The target is the ribosome-associated heat shock protein Hsp15 from Caulobacteraceae.

Target sequence: MSDLGLMATSASCRVDVWLWRARFVKTRSLAAALVERGAVRLTHQGRQVRLDKPSRCVHPGDSLVFSLNERITAVRIEALGERRGPPSEARALYSPLDVVDPG

Starting binder sequence: HKNSLSRQAMIETLFDGLLARIKRAQEKELKKTGLSKKERKKIVKKYLKIFKKELRKHMKFMLKNAKNYTDEEIEDLFKEASSKYINEFKKIVQ

Folding the sequences together gives this model.
């Protein structure tokens, strides 16, 4: 059930925390900076937005696209996680997206 | 399927990342100069605006011509642009 305040709290994950848990960046500060500089896009329920606040929450089923070192990373969020664990735990938080050319 | 990324969104995301990297590099170079934080912010804002205008021209070209490039080639072109503008800024502040 997802309708309790506790569930919303435990089901909420700031995007900067999630990027850090998933090991895409080494620190929370670097994750926040990435978001604040406009380098992260969120797709939620089919709508894409460019993020500006590191505190923006993400949910399983969302997709993130961001550029690190001029390389695109595009993932679907599979889980929010509870900590920054070892790499195998981090890889379980997401799955890759394919880049497609619509025409 | 909705779990895919269009090449337009890819290129726009690369552009955003490029600007962020250039801004960070400008801040790093200006810290070496002894200028105050306020002065450094002014210079970053000035040159980032100039570089953003030039980079937008390149982004428009890439969006128009994206079919002619692989994803990896597009990423490499943005990496080259990043290096070019960072090096140009280093020359300006020397």
């Amino acid at each position: 059930m997802s309708d309790l305040g506790l569930m919303a709290t435990s089901a909420s994950c700031r995007v900067d925390v999630w990027l850090w848990r998933a090991r895409f960046v080494k620190t929370r500060s670097l994750a926040a900076a990435l978001v604040e500089r406009g380098a992260v896009r969120l797709t939620h329920q089919g709508r894409q937005v460019r993020l500006d606040k590191p505190s923006r929450c993400v949910h399983p089923g969302d997709s993130l696209v961001f550029s690190l070192n001029e390389r695109i990373t595009a993932v679907r969020i599979e889980a929010l996680g509870e900590r920054r664990g070892p790499p195998s735990e981090a890889r379980a938080l997401y799955s890759p997206l394919d880049v497609v050319d619509p025409g | 399927h909705k779990n895919s990324l269009s090449r337009q969104a890819m290129i726009e995301t690369l552009f955003d990342g490029l600007l962020a990297r250039i801004k960070r590099a400008q801040e790093k170079e200006l810290k070496k100069t002894g200028l105050s934080k306020k002065e450094r912010k002014k210079i970053v804002k000035k040159y980032l605006k100039i570089f953003k205008k030039e980079l937008r021209k390149h982004m428009k070209f890439m969006l128009k011509n994206a079919k002619n490039y692989t994803d990896e080639e597009i990423e490499d072109l943005f990496k080259e642009a990043s290096s070019k503008y960072i090096n140009e800024f280093k020359k300006i502040v020397q």

Every structure and effect described here was predicted by computation, and none has been confirmed by experiment.

## Mutant 1: R7F

The substitution R7F, in helix 1 of the binder, was computed to be unfavorable. It traded a flexible, positive side chain for a rigid aromatic ring. Neither this mutant nor the starting design could be placed reliably on the target, so no contact explained the loss. The starting design remained the running best.

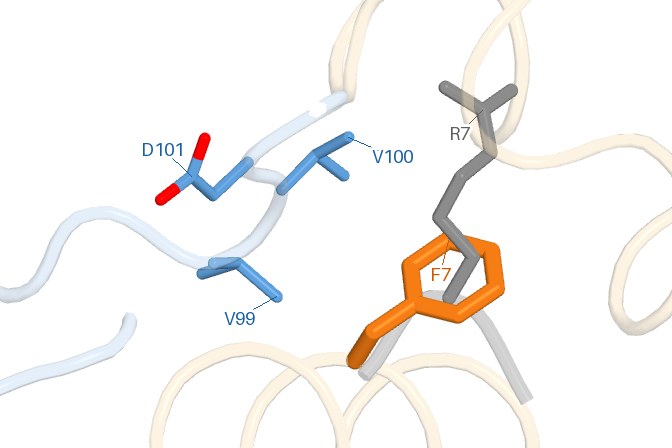
Binder substitution R7F, with the old side chain in gray, the new one in orange, and target residues V99, V100 and D101 in blue. Throughout, dashed lines are the polar contacts of just the one model drawn; the text counts only contacts that most of the models share.

## Mutant 2: R7K

At the same binder position, R7K was computed to be neutral and was not kept. Lysine preserves the charge and flexibility of arginine, which may be why it was tolerated better than phenylalanine, although the binder's placement remained uncertain.

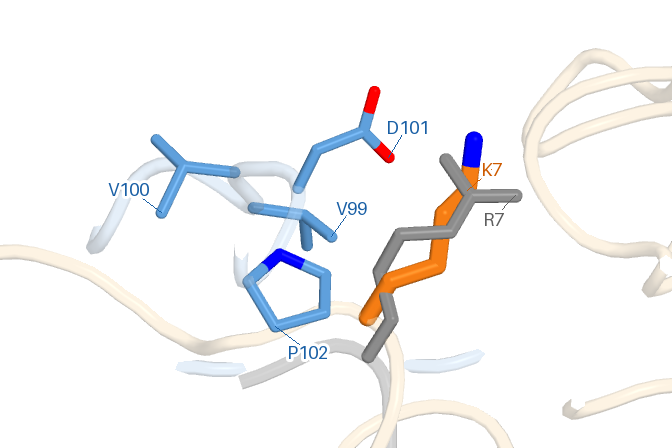
Binder substitution R7K, with target residues V99, V100, D101 and P102.

## Mutant 3: K60L

In binder helix 2, K60L made no appreciable computed difference. Replacing a positive side chain with a hydrophobic, helix-friendly one still gave no dependable model of the complex, and K60 stayed.

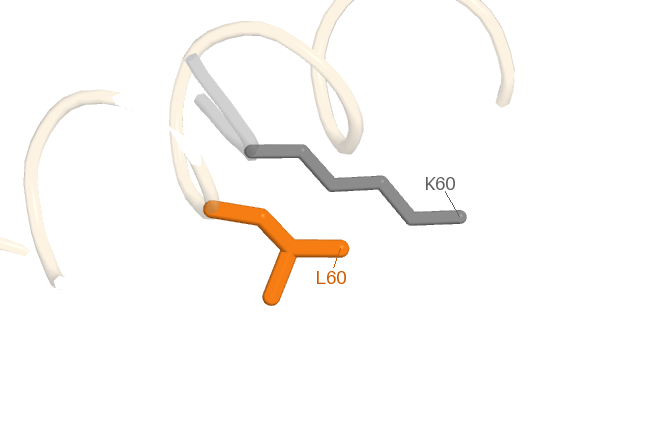
Binder substitution K60L, with no target residue near enough to be drawn.

## Mutant 4: Q26M

Q26M, in binder helix 1, was computed to be neutral. Methionine is about as long as glutamine but lacks its hydrogen-bonding amide. The exchange left the docking unresolved and was set aside.

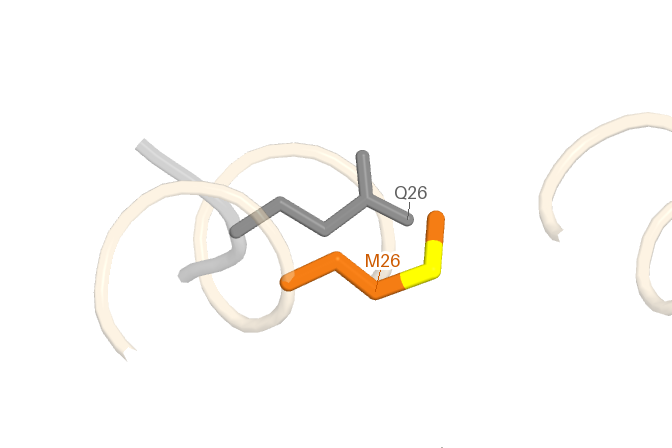
Binder substitution Q26M, with no target residue within drawing range.

## Mutant 5: L14E

The computed effect of L14E, in binder helix 1, was unfavorable, so leucine stayed. A charge is costly wherever a hydrophobic side chain would normally be buried, whether in the binder's core or at an interface. Without a trustworthy complex, that explanation was only a possibility.

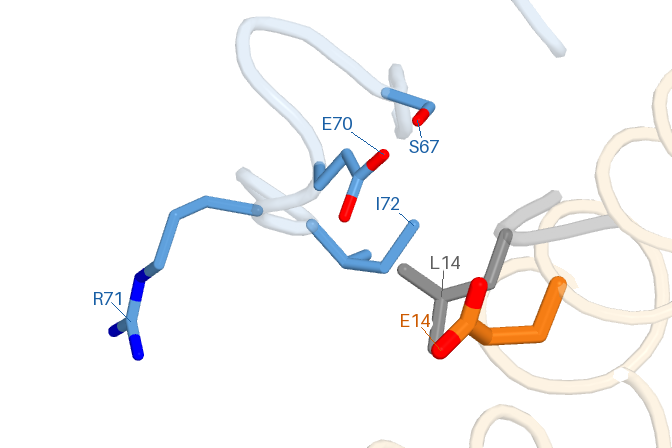
Binder substitution L14E, with target residues S67, E70, R71 and I72.

## Mutant 6: M10I

M10I, in the same binder helix, was computed to be unfavorable and was dropped. Both residues are hydrophobic, but isoleucine branches close to the backbone, making it less adaptable and less suited to a helix. Either property might have mattered, but there were no reliable contacts to consult.

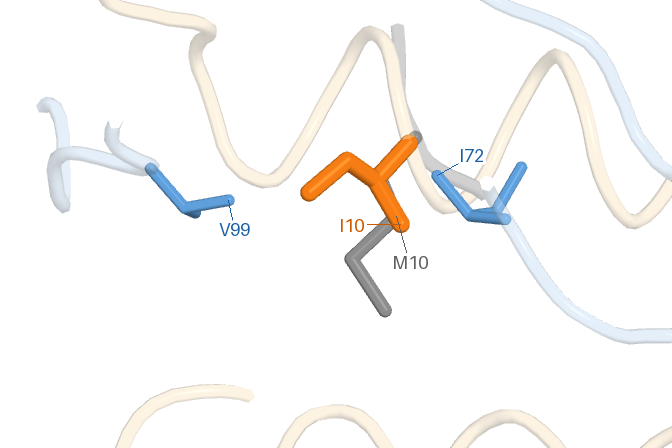
Binder substitution M10I, with target residues I72 and V99.

## Mutant 7: E12L

With E12L in helix 1, the binder was computed to be about level with the running best. Exchanging a negative charge for hydrophobic surface did not settle its position on the target, and the starting sequence was carried forward.

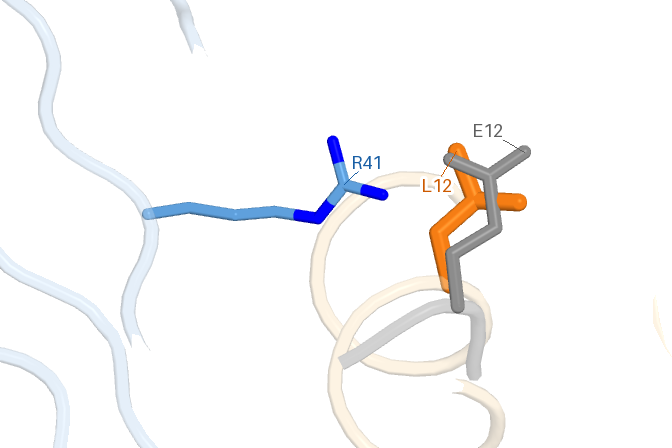
Binder substitution E12L, with target residue R41.

## Mutant 8: A9T

A9T, in binder helix 1, was computed to be favorable, and this mutant became the running best. The alanine version had no well-defined placement, whereas the mutant docked with T9 hydrogen-bonded to target Q48. Threonine supplies a hydroxyl group that alanine lacks, and a glutamine amide is a natural partner for it. This bond to a target strand plausibly helped to fix the helix in one position.

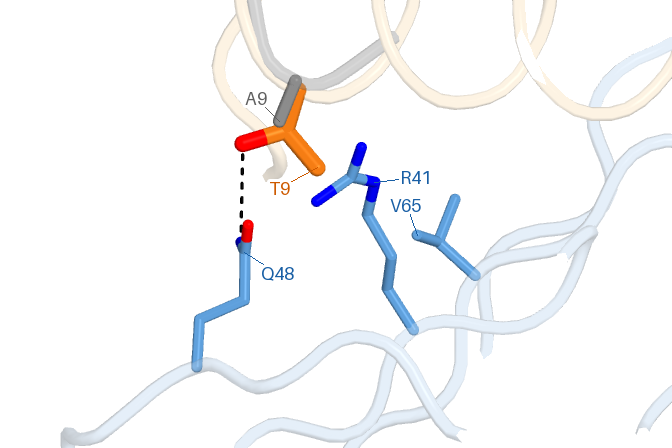
Binder substitution A9T, with target residues R41, Q48 and V65.

## Mutant 9: R21K

Further along binder helix 1, R21K was computed to be neutral and was not adopted. R21 had hydrogen-bonded to target N69 while resting against target E70 and forming a salt bridge with it. Lysine kept both interactions with E70 but lost the hydrogen bond, which suggested that the bond to N69 added little.

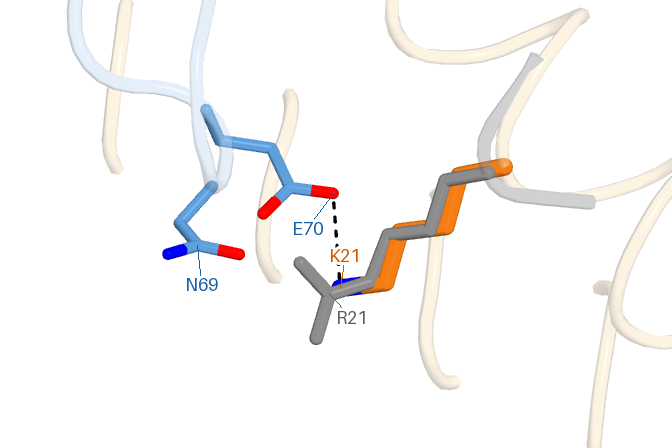
Binder substitution R21K, with target residues N69 and E70.

## Mutant 10: R24E

The charge reversal R24E, in binder helix 1, left the computed outcome essentially unchanged. R24 had lain against target R37, bringing like charges together. Glutamate kept the packing and formed a salt bridge, while elsewhere binder R7 lost its packing against target V100. The changes may have offset each other, or the charge pair may have been worth little, as is common near solvent. R24 was retained.

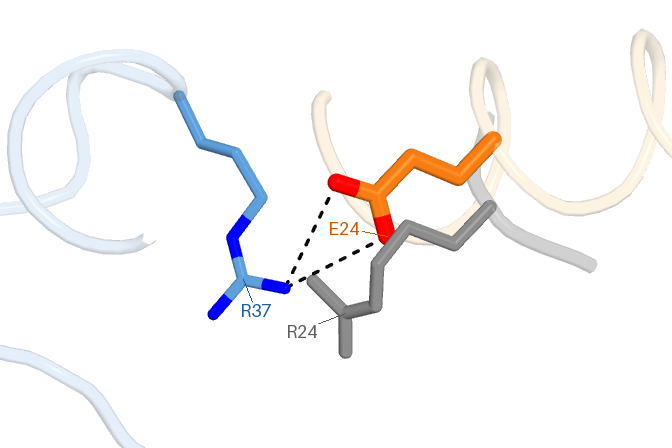
Binder substitution R24E, with target residue R37.

## Mutant 11: F78R

F78R, in binder helix 3, was computed to be strongly unfavorable and was discarded. F78 had only grazed target E70, yet with arginine the binder no longer had a reliable placement at all. So slight a contact could hardly explain so large a loss. The phenylalanine may instead have supported the packing of the binder's own helices, a role that a charged side chain would fill poorly.

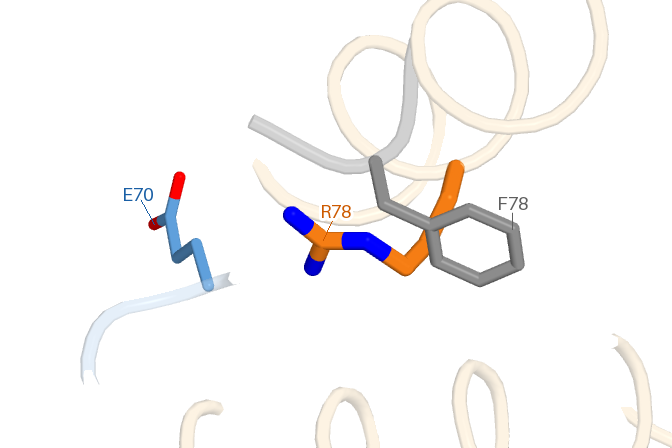
Binder substitution F78R, with target residue E70.

## Mutant 12: L5I

In the binder's N-terminal strand, L5I was computed to be favorable and joined A9T in the running best. Like leucine, isoleucine packed against target V65, A74 and V99 and made backbone hydrogen bonds with target D98 and V100. The new contact appeared elsewhere, between binder T9 and target V65. Side chains that branch near the backbone suit strands, so isoleucine may have steadied this segment and seated the neighboring helix more closely.

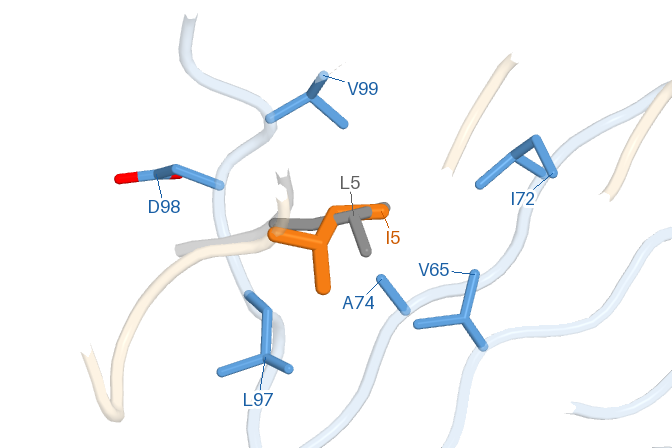
Binder substitution L5I, with target residues V65, I72, A74, L97, D98 and V99.

## Mutant 13: N87D

N87D, in binder helix 3, was computed to be neither favorable nor unfavorable, and it was not kept. Neither asparagine nor the similarly shaped aspartate made a lasting contact with the target, so the added negative charge had no evident partner there.

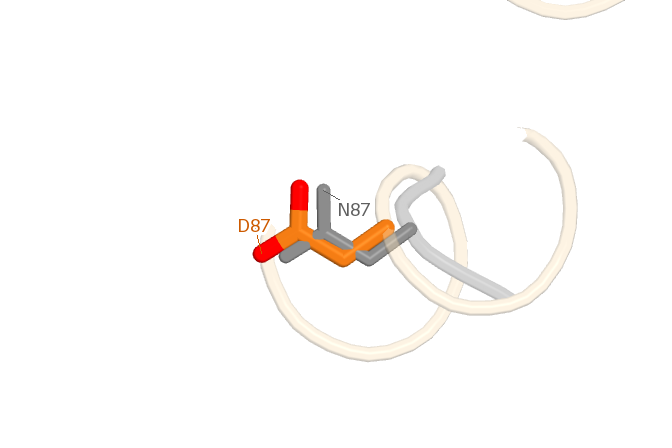
Binder substitution N87D, with no target residue close enough to appear.

## Mutant 14: K67R

For K67R, in binder helix 2, the computed effect was negligible. Both positive side chains merely brushed target D101, and the broader charged group of arginine did not turn that proximity into a salt bridge. The running best kept K67.

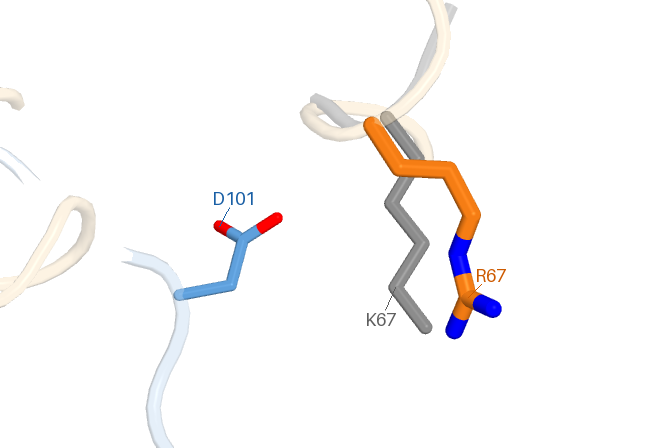
Binder substitution K67R, with target residue D101.

## Mutant 15: L18N

L18N, in binder helix 1, was computed to be favorable and was carried forward with L5I and A9T. Leucine and asparagine each made only glancing contact with target E70, so the local contacts did not explain the gain. Elsewhere, packing was lost between binder L14 and target E70 and between binder D16 and target R50, and binder K79 was no longer close to the like charge of target R71. Relief of that repulsion may have helped, as may a polar residue beside the charged E70.

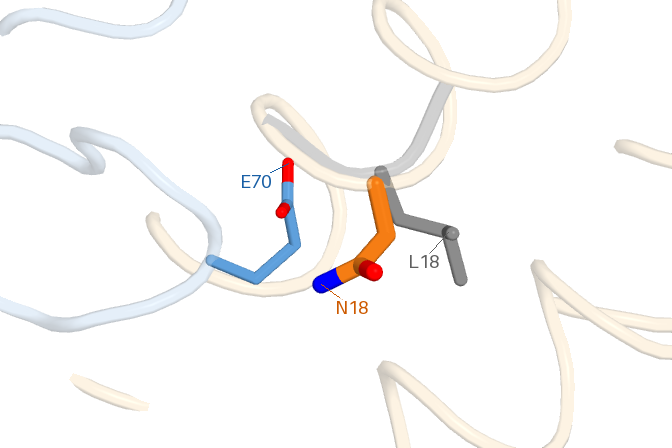
Binder substitution L18N, with target residue E70.

## Mutant 16: R40Q

Removing a positive charge from binder helix 2 with R40Q was computed to be neutral. Neither side chain engaged the target consistently. Binder D16 regained its packing against target R50 without evident benefit, and the running best was unchanged.

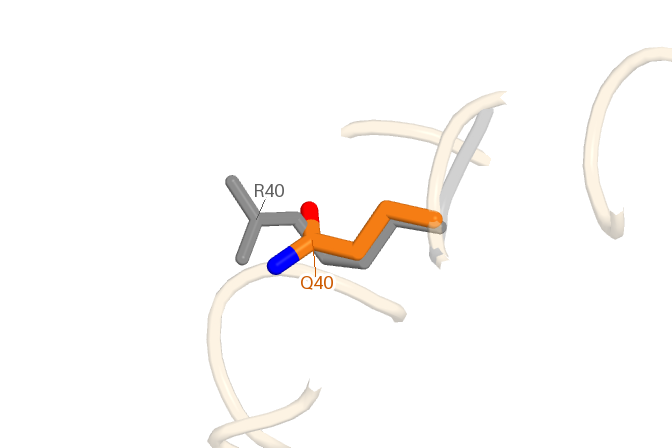
Binder substitution R40Q, with no target residue near enough to be shown.

## Mutant 17: R7L

R7L, at the start of binder helix 1, was computed to be on a par with the running best and was not adopted. R7 had packed against target V99, V100 and D101 and formed a salt bridge with D101. Leucine gave up the salt bridge and the packing against V100 but kept the other contacts, including a backbone hydrogen bond to V100. Binder D16 also regained its packing against target R50. The charge at position 7 therefore seemed dispensable, and the earlier loss with phenylalanine may have reflected its shape or the different background sequence.

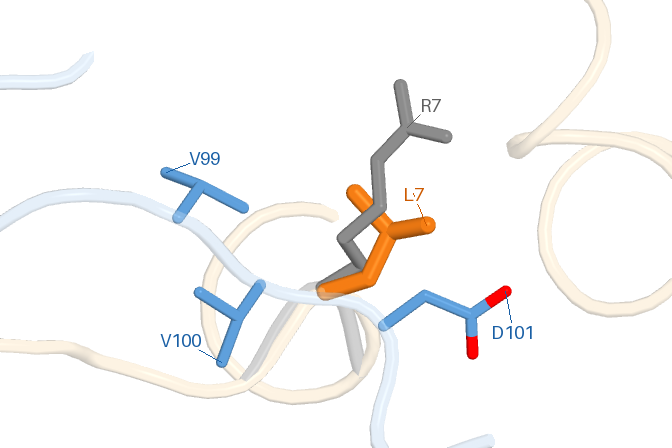
Binder substitution R7L, with target residues V99, V100 and D101.

## Mutant 18: D71L

In binder helix 3, D71L was computed to be neutral, so aspartate stayed. D71 had packed against target V99, whereas leucine only skimmed target I72 and V99, and binder R7 lost its packing against target V100. A hydrophobic side chain near a hydrophobic patch apparently offered no advantage without a close fit.

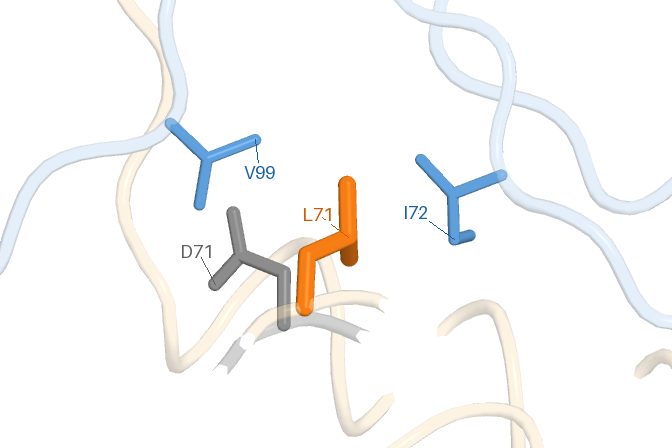
Binder substitution D71L, with target residues I72 and V99.

## The overall best design

The best design combined L5I, A9T and L18N. It was computed to be far more favorable than the starting design, and its interface was predicted with confidence.

Final binder sequence: HKNSISRQTMIETLFDGNLARIKRAQEKELKKTGLSKKERKKIVKKYLKIFKKELRKHMKFMLKNAKNYTDEEIEDLFKEASSKYINEFKKIVQ

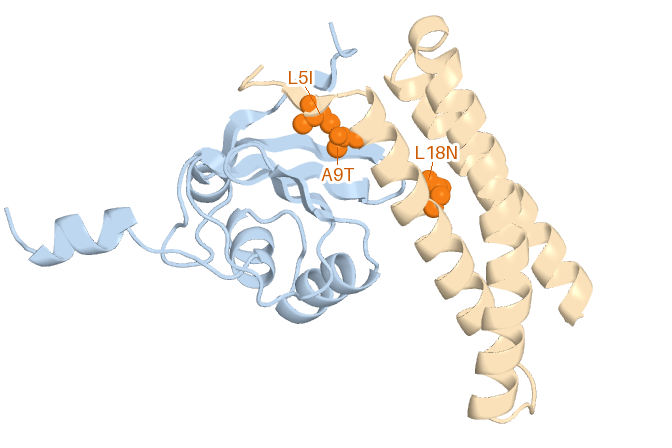
The whole final complex, with the target in pale blue, the binder in pale orange, and the side chains that differ from the start as orange spheres.

## What this target wants from a binder

The predictions favored a short binder strand and an adjoining helix laid over the target's hydrophobic strand surface. Binder N3, I5 and R7 made backbone hydrogen bonds along target D98 and V100. Position 5 did better with isoleucine than leucine, fitting against target V65, A74, L97 and V99. Position 9 favored threonine, which could both hydrogen-bond to target Q48 and pack against V65. Binder M10, T13 and L14 covered target I72, and T13 also hydrogen-bonded to target R41, although position 13 was never varied.

Around this center, the modelled charges were mostly complementary. Binder E12 and D16 paired with target R41, D16 also with target R50, binder R21 with target E70, and binder E75 and D76 with target R71. Individual salt bridges were not always decisive, since adding one at binder position 24 or removing one at position 7 changed little. At binder position 18, on the edge of the interface, polar asparagine was preferred to leucine.

The predictions argued against glutamate at binder position 14, isoleucine at 10 and phenylalanine at 7, though all were tested before the binder had a reliable placement. Above all, they favored keeping phenylalanine over arginine at position 78, where a residue that hardly met the target may have been holding the binder in shape.